# A minibinder against a JAB domain protein

The binder starts out covering an exposed strand edge and a neighbouring helix on its target, a JAB domain-containing protein from Adhaeribacter. The fourth strand of the 94-residue minibinder pairs with that edge, and its second helix rests against the target helix.

Target: MNKKINTVREIRLQYRSRITREAPVITTSEEAYQVLKNYYDPDYLGIREEIIILYLNNANKVLGVYRGFSGGMTATVVDIRLILAVALKGLSTGIIISHNHPSGSLTASEADKKLTHQLKKAGELFGIKVLDHVIVSPQGTFLSFADEGLL

Starting binder: ELTEEEREELRRNFRLLDERMREFEAKGSDERLTWEVFYDDDGGDAFYRLVFTLIDLDEDEIKIEIIWFLDPDDGVDPKEIAEALAEEIIEVLQ

This is the structural model for those sequences.
Amino acid sequence: MNKKINTVREIRLQYRSRITREAPVITTSEEAYQVLKNYYDPDYLGIREEIIILYLNNANKVLGVYRGFSGGMTATVVDIRLILAVALKGLSTGIIISHNHPSGSLTASEADKKLTHQLKKAGELFGIKVLDHVIVSPQGTFLSFADEGLL
Amino acid sequence: ELTEEEREELRRNFRLLDERMREFEAKGSDERLTWEVFYDDDGGDAFYRLVFTLIDLDEDEIKIEIIWFLDPDDGVDPKEIAEALAEEIIEVLQ
Repeated sequence: MNKKINTVREIRLQYRSRITREAPVITTSEEAYQVLKNYYDPDYLGIREEIIILYLNNANKVLGVYRGFSGGMTATVVDIRLILAVALKGLSTGIIISHNHPSGSLTASEADKKLTHQLKKAGELFGIKVLDHVIVSPQGTFLSFADEGLL
Repeated sequence: ELTEEEREELRRNFRLLDERMREFEAKGSDERLTWEVFYDDDGGDAFYRLVFTLIDLDEDEIKIEIIWFLDPDDGVDPKEIAEALAEEIIEVLQ
């Protein structure tokens, strides 16, 4: 810590909730969900689709987070080249994909399955594993592709 | 299940994260793409936050945000990783 920002400090002192002091380690779908939920905008969970990607090392420690959305209704920014490029530049060996269903449905669409399959195949060539795809609802529930045998 | 209290806490955390990224490490722009790199180490894990904004022809805004945690054990300069990620993202988005 090299500097304080006076105005932001006053706000922070009243409402401190922190990204943990250690990067989280993820071993279960519930743990993945508990990390993922912090990166979704809670005001938009029922309104628009957002994509969250967690980048992990071989110890399942989170190295970084990708968050994407469009200003248009329902548009989601997903580019397999970008997703894997971030993993390569960040020295990541595992990824968890996530997106929300504003409707609250936890059914994986065919498009969801296709994206997951394509990313999994492309990642294998670079030693990058797709560990899970987690669909999140506005009600605080989720579906894990790994848990459901969809991966 | 999100209770009302949990939802309000998440709103506060999200706003605080966004507001704390006021110290620029780097920024740049191209025709329709802008990017900003922030550093934050107050109260939690230190991280870089990279924010890319693309305006398409219909004036829709596309945002990509990357948070990269600083791990003192990996021996890599986190600023170099952040710059490399920004360069790659810029190249893919063009």

All structures and outcomes here are predicted, and none rests on a binding measurement. Each step mutates the reference, the best design so far. Target residues are always labelled as such, and all others belong to the binder.

## The fourth strand

Step 1. The binder with I64D is predicted to outbind the starting design. I64 lay against target Y66 and V77. The aspartate gives up target V77 but stays on target Y66 and hydrogen-bonds to it. A polar partner plausibly suits the tyrosine, although the binder also adopts a different pose, so the gain may not be purely local. I64D is carried forward.

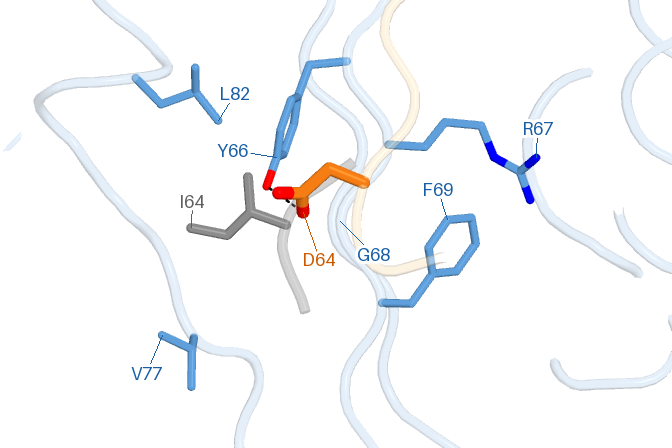
I64D with target Y66, R67, G68, F69, V77 and L82, showing the old side chain in gray, the new one in orange and target residues in blue. Only one of the repeated predictions is pictured each time, with dashes for its possible hydrogen bonds; the text counts only contacts that most of the models share.

Step 2. Mutation E61R, in predicted standing, outperforms the reference. In the current pose E61 has no stable partner, and the arginine only grazes target F69. So light a contact hardly explains the gain, though the charge reversal may contribute. E61R is kept.

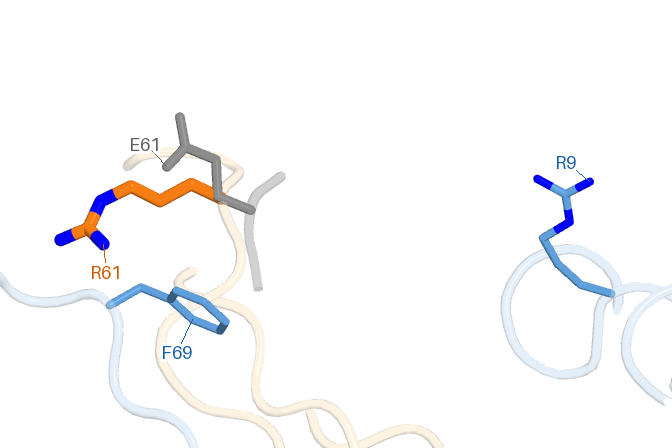
E61R with target R9 and F69.

## Loops and the interface margin

Step 3. Modelling E1Y+E36K against the target places it below the reference. The N-terminal residue, previously free of the target, now lies on target Q139, while position 36 in the second strand has no lasting contact either way. The pose shifts: R11 gains target P42 and a salt bridge to target D43, and F47 leaves target R21. The new contacts apparently do not repay the change. Neither mutation is isolated, and both are dropped.

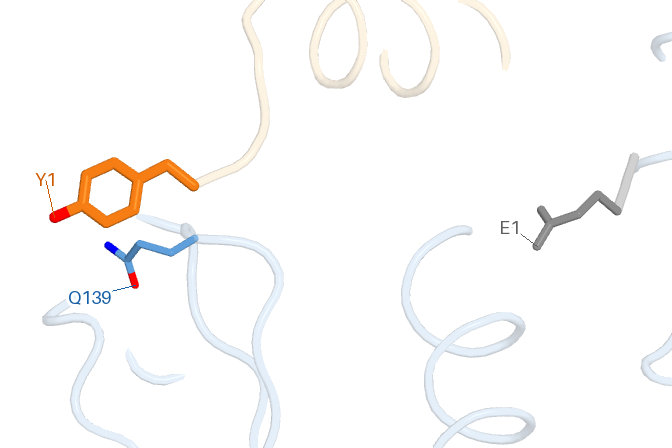
E1Y with target Q139, the old binder superposed on the new pose.

Step 4. In a word, the prediction for V76I+I81L is better. Loop position 76 makes no steady contact before or after, and position 81 in the second helix begins to brush target K89. The pose moves, bringing K27 near the like-charged target R81. These contacts do not account for the improvement. Both mutations join the reference.

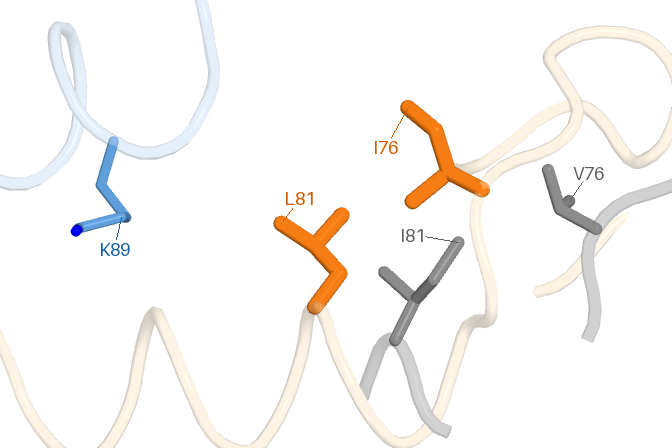
V76I+I81L with target K89, the old binder superposed on the new pose.

## The third strand and its neighbours

Step 5. With F47W, the binder is expected to bind less tightly. F47 rests on target R21, and the larger indole reaches target T20 as well. The pose shifts and K27 moves away from target R81. Both contact changes look harmless, which leaves the loss unexplained. The reference keeps F47.

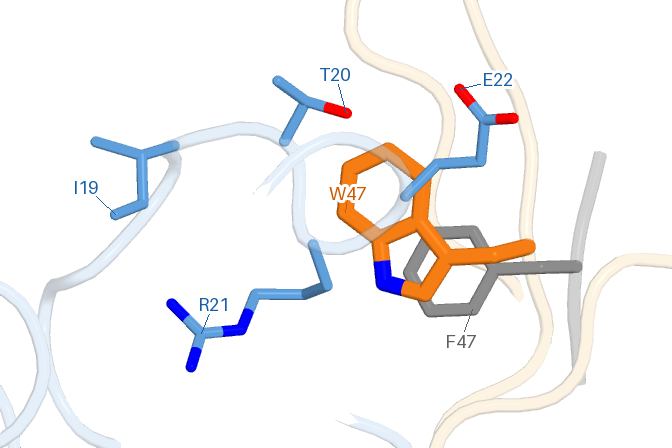
F47W with target I19, T20, R21 and E22.

Step 6. The binder with F47W+R49V+D60G is predicted to roughly match the reference. Position 47 now only skims target R21, and position 49 trades packing on target I19 for a faint touch on target R16. Where D60 grazed target K4, glycine makes a backbone hydrogen bond to it. V51 and T53 gain target R12, and I62 gains target V8. Gains and losses may cancel, and the reference stands.

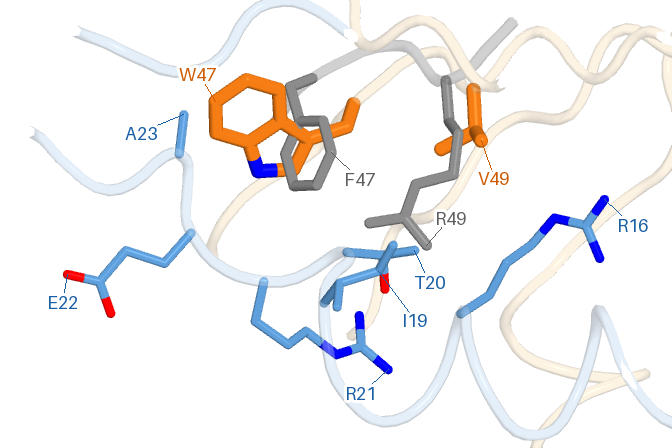
F47W+R49V with target R16 and I19 through A23.

Step 7. The set F47W+D60G+L81F outperforms the reference in the prediction. W47 keeps the packing on target R21, G60 swaps a light touch on target K4 for one on target I11, and F81 brushes target G90 as well as target K89. Elsewhere R32, R49 and I55 settle onto target V8, T20 and I11, respectively. K27 leaves target R81, and binder F69 leaves target G64.

Fuller packing of the sheet on the target's N-terminal region is a plausible cause. No single mutation can take the credit, since even the previous step differs at both 49 and 81. All three are carried forward.

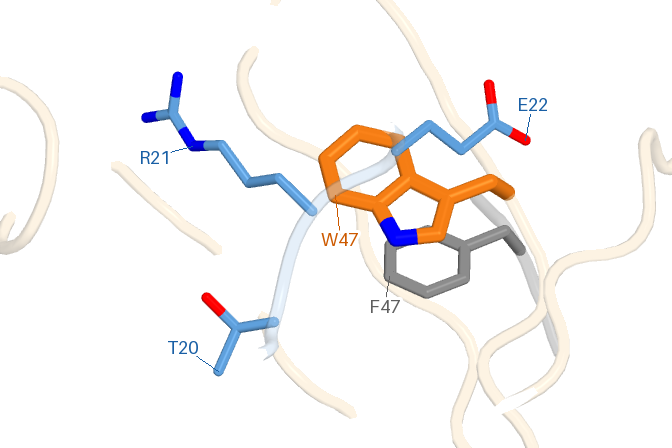
F47W with target T20, R21 and E22.

Step 8. Modelling places I55T below the reference. Isoleucine covers target V8 and I11 on the N-terminal helix, whereas the smaller, polar threonine holds neither. As the pose shifts, the first strand also loses its contacts: the salt bridges from E19 to target R9 and R12, and M21 on target I5. New packing by I67, F69 and L93 does not appear to compensate. This patch seems to need a nonpolar partner, and I55 stays.

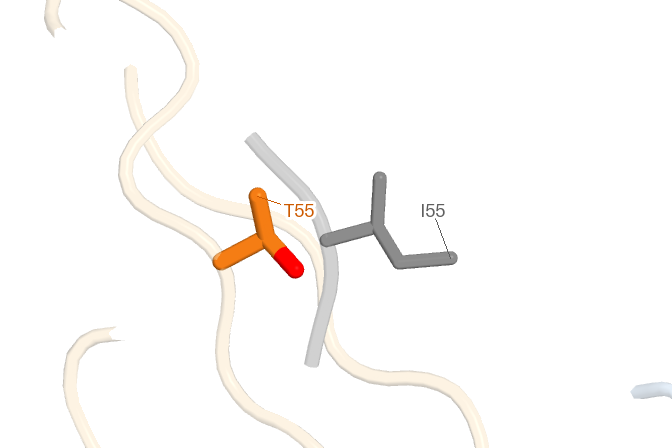
I55T, the old binder superposed on the new pose, with no target residue near enough to draw.

Step 9. The short verdict on R49A+R61E, as computed, is far worse. R49 lay along target T20, while alanine only just reaches target I19. Returning to glutamate at 61 removes light contacts with target I11, F69 and S70. The pose moves and the E19 and M21 contacts vanish again. The result agrees with the earlier preference for R61, but the two effects cannot be separated. Neither mutation is kept.

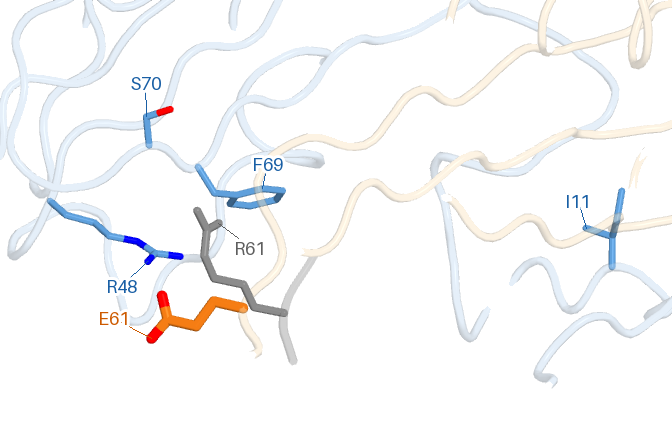
R61E with target I11, R48, F69 and S70.

## The second helix and the sheet face

Step 10. With L85R+V92A, the binder is expected to bind much less tightly. L85 sits on target V86 and K89, whereas arginine merely grazes that lysine. A92 retains target L82 and the backbone hydrogen bond to target R81, but no longer packs against that arginine. W47 and R49 gain hydrogen bonds to the backbone of target T20, while the E19 and M21 contacts go. Thinner hydrophobic cover and a positive charge beside a lysine are likely costs, and the pair is dropped.

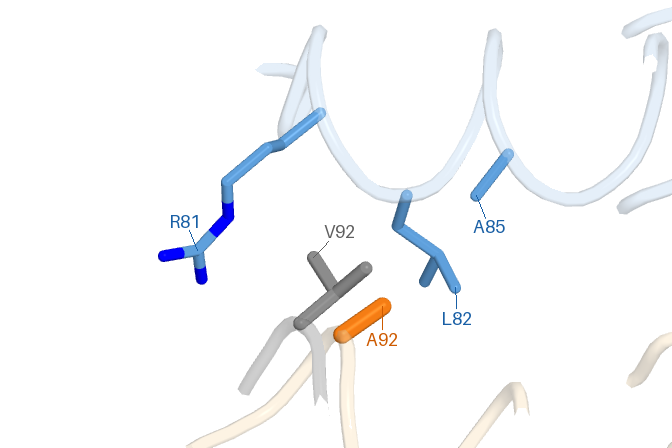
V92A with target R81, L82 and A85.

Step 11. The binder with R32Y+E65S is predicted to underperform the reference by a wide margin. Y32 stays on target V8 and leaves target K4, removing a like-charge pairing. E65 hydrogen-bonds to target Y15 and S17, packs on that tyrosine and forms a salt bridge with target R67. Serine keeps only the backbone pairing with target R67. The pose shifts and R49 loses target T20. The broken polar network is the likelier cause, though it is not tested alone. The reference is unchanged.

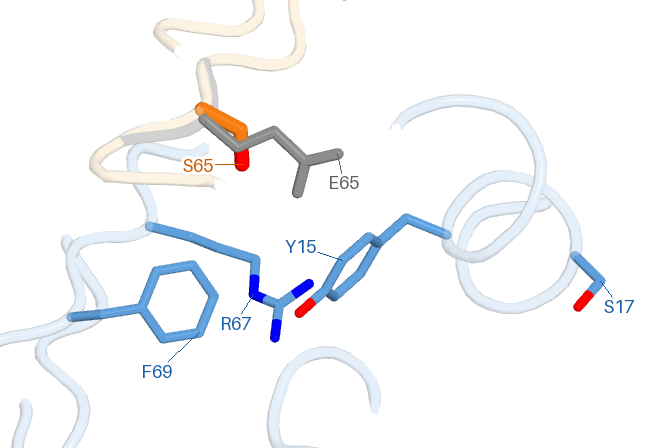
E65S with target Y15, S17, R67 and F69.

Step 12. Mutation I62M has a predicted standing far beneath the reference. I62, on the fourth strand, touches both target Y15 and F69, while methionine keeps only the latter. In the shifted pose D64 gains target G68 and a hydrogen bond to the backbone of target F69, but E19 and M21 lose their partners. A flexible chain may fit the two rings less well than a compact, branched one. I62 stays.

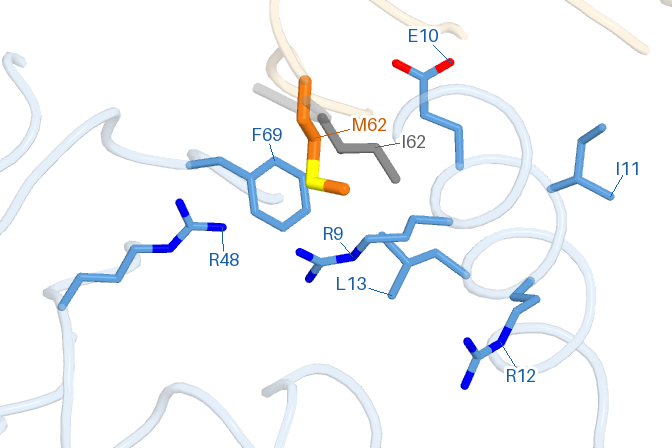
I62M with target R9 through L13, R48 and F69.

Step 13. Modelling puts E88F+I89V far below the reference. Position 88 keeps target A85 and adds target K89, and the shortened side chain at binder position 89 still meets target L82. These local contacts do not explain the drop. The pose shift, which again costs the E19 and M21 contacts, may matter more. Both mutations are discarded.

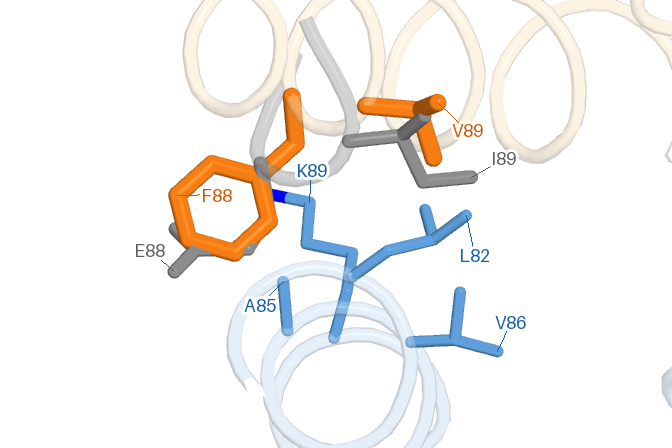
E88F+I89V with target L82, A85, V86 and K89.

Step 14. Summed up briefly, the prediction for I62L is much worse. Like methionine, leucine holds target F69 but loses target Y15, with a shifted pose and no E19 or M21 contacts. Leucine matches isoleucine in size, which suggests that the position of the branch matters here. Isoleucine is retained.

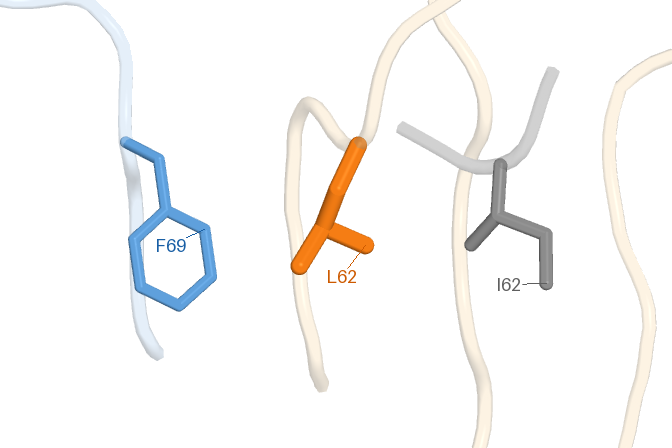
I62L with target F69, the old binder superposed on the new pose.

Step 15. With R49V+I55T+A84G, binding is expected to be far weaker. Position 49 loses target T20, position 55 loses target V8 and I11, and position 84 still just brushes target K89. The pose shifts, and D40 gains a salt bridge to target R16 while the E19 and M21 contacts disappear. I55T was already unfavorable alone. The further drop may reflect lost packing at 49 or a glycine loosening the helix. The set is not kept.

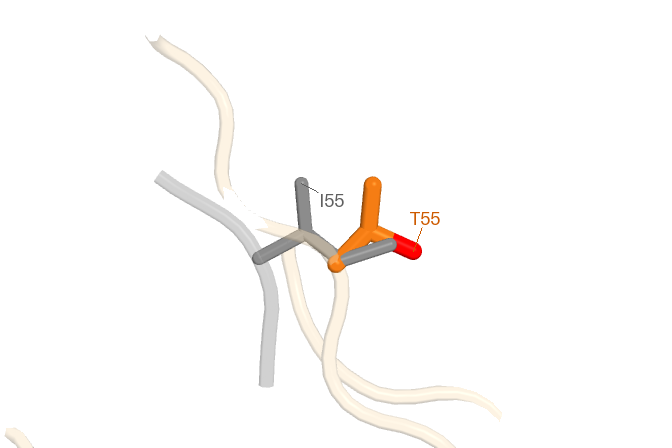
I55T, the old binder overlaid on the new pose, with no target residue within drawing range.

## The whole interface

The best design comes from step 7 and is predicted to bind far better than the start. Relative to the starting sequence, it carries F47W+D60G+E61R+I64D+V76I+I81F, and its interface is modelled with confidence.

Final binder: ELTEEEREELRRNFRLLDERMREFEAKGSDERLTWEVFYDDDGGDAWYRLVFTLIDLDEGRIKDEIIWFLDPDDGIDPKEFAEALAEEIIEVLQ

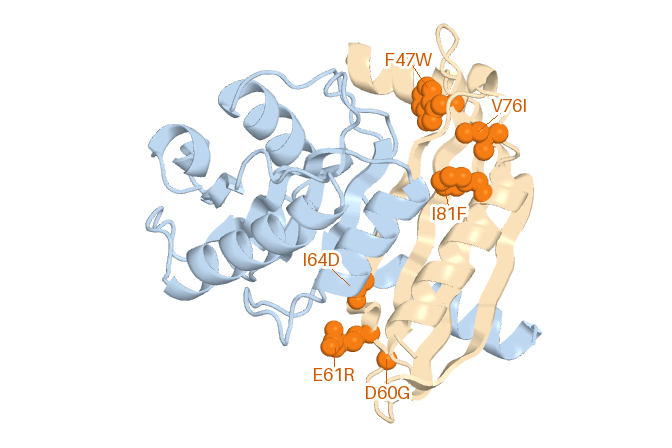
The final complex, with the target in pale blue, the binder in pale orange and side chains that differ from the start as orange spheres.

The predictions favor a fourth strand paired with the target's strand edge. Along it they prefer arginine at 61, isoleucine at 62, aspartate at 64 facing target Y66, and probably glutamate at 65 for target Y15, S17 and R67. I66, I67, W68 and F69 supply nonpolar packing, though none is varied.

On one side, the favored design covers the target's N-terminal helix with nonpolar I55 and M21, and pairs acidic E19 and E36 with its arginines. On the other, aliphatic L85, I89 and V92 cover the helix bearing target L82 and V86. W47, G60 and F81 are supported only as a set, and I76 only as part of a pair.

The predictions argue against threonine at 55, leucine or methionine at 62, and the tested pairs that add charge to the helix face or alter its bulk. Most of the large predicted losses also release E19 and M21, so even a conservative mutation is best judged by its effect on the whole pose.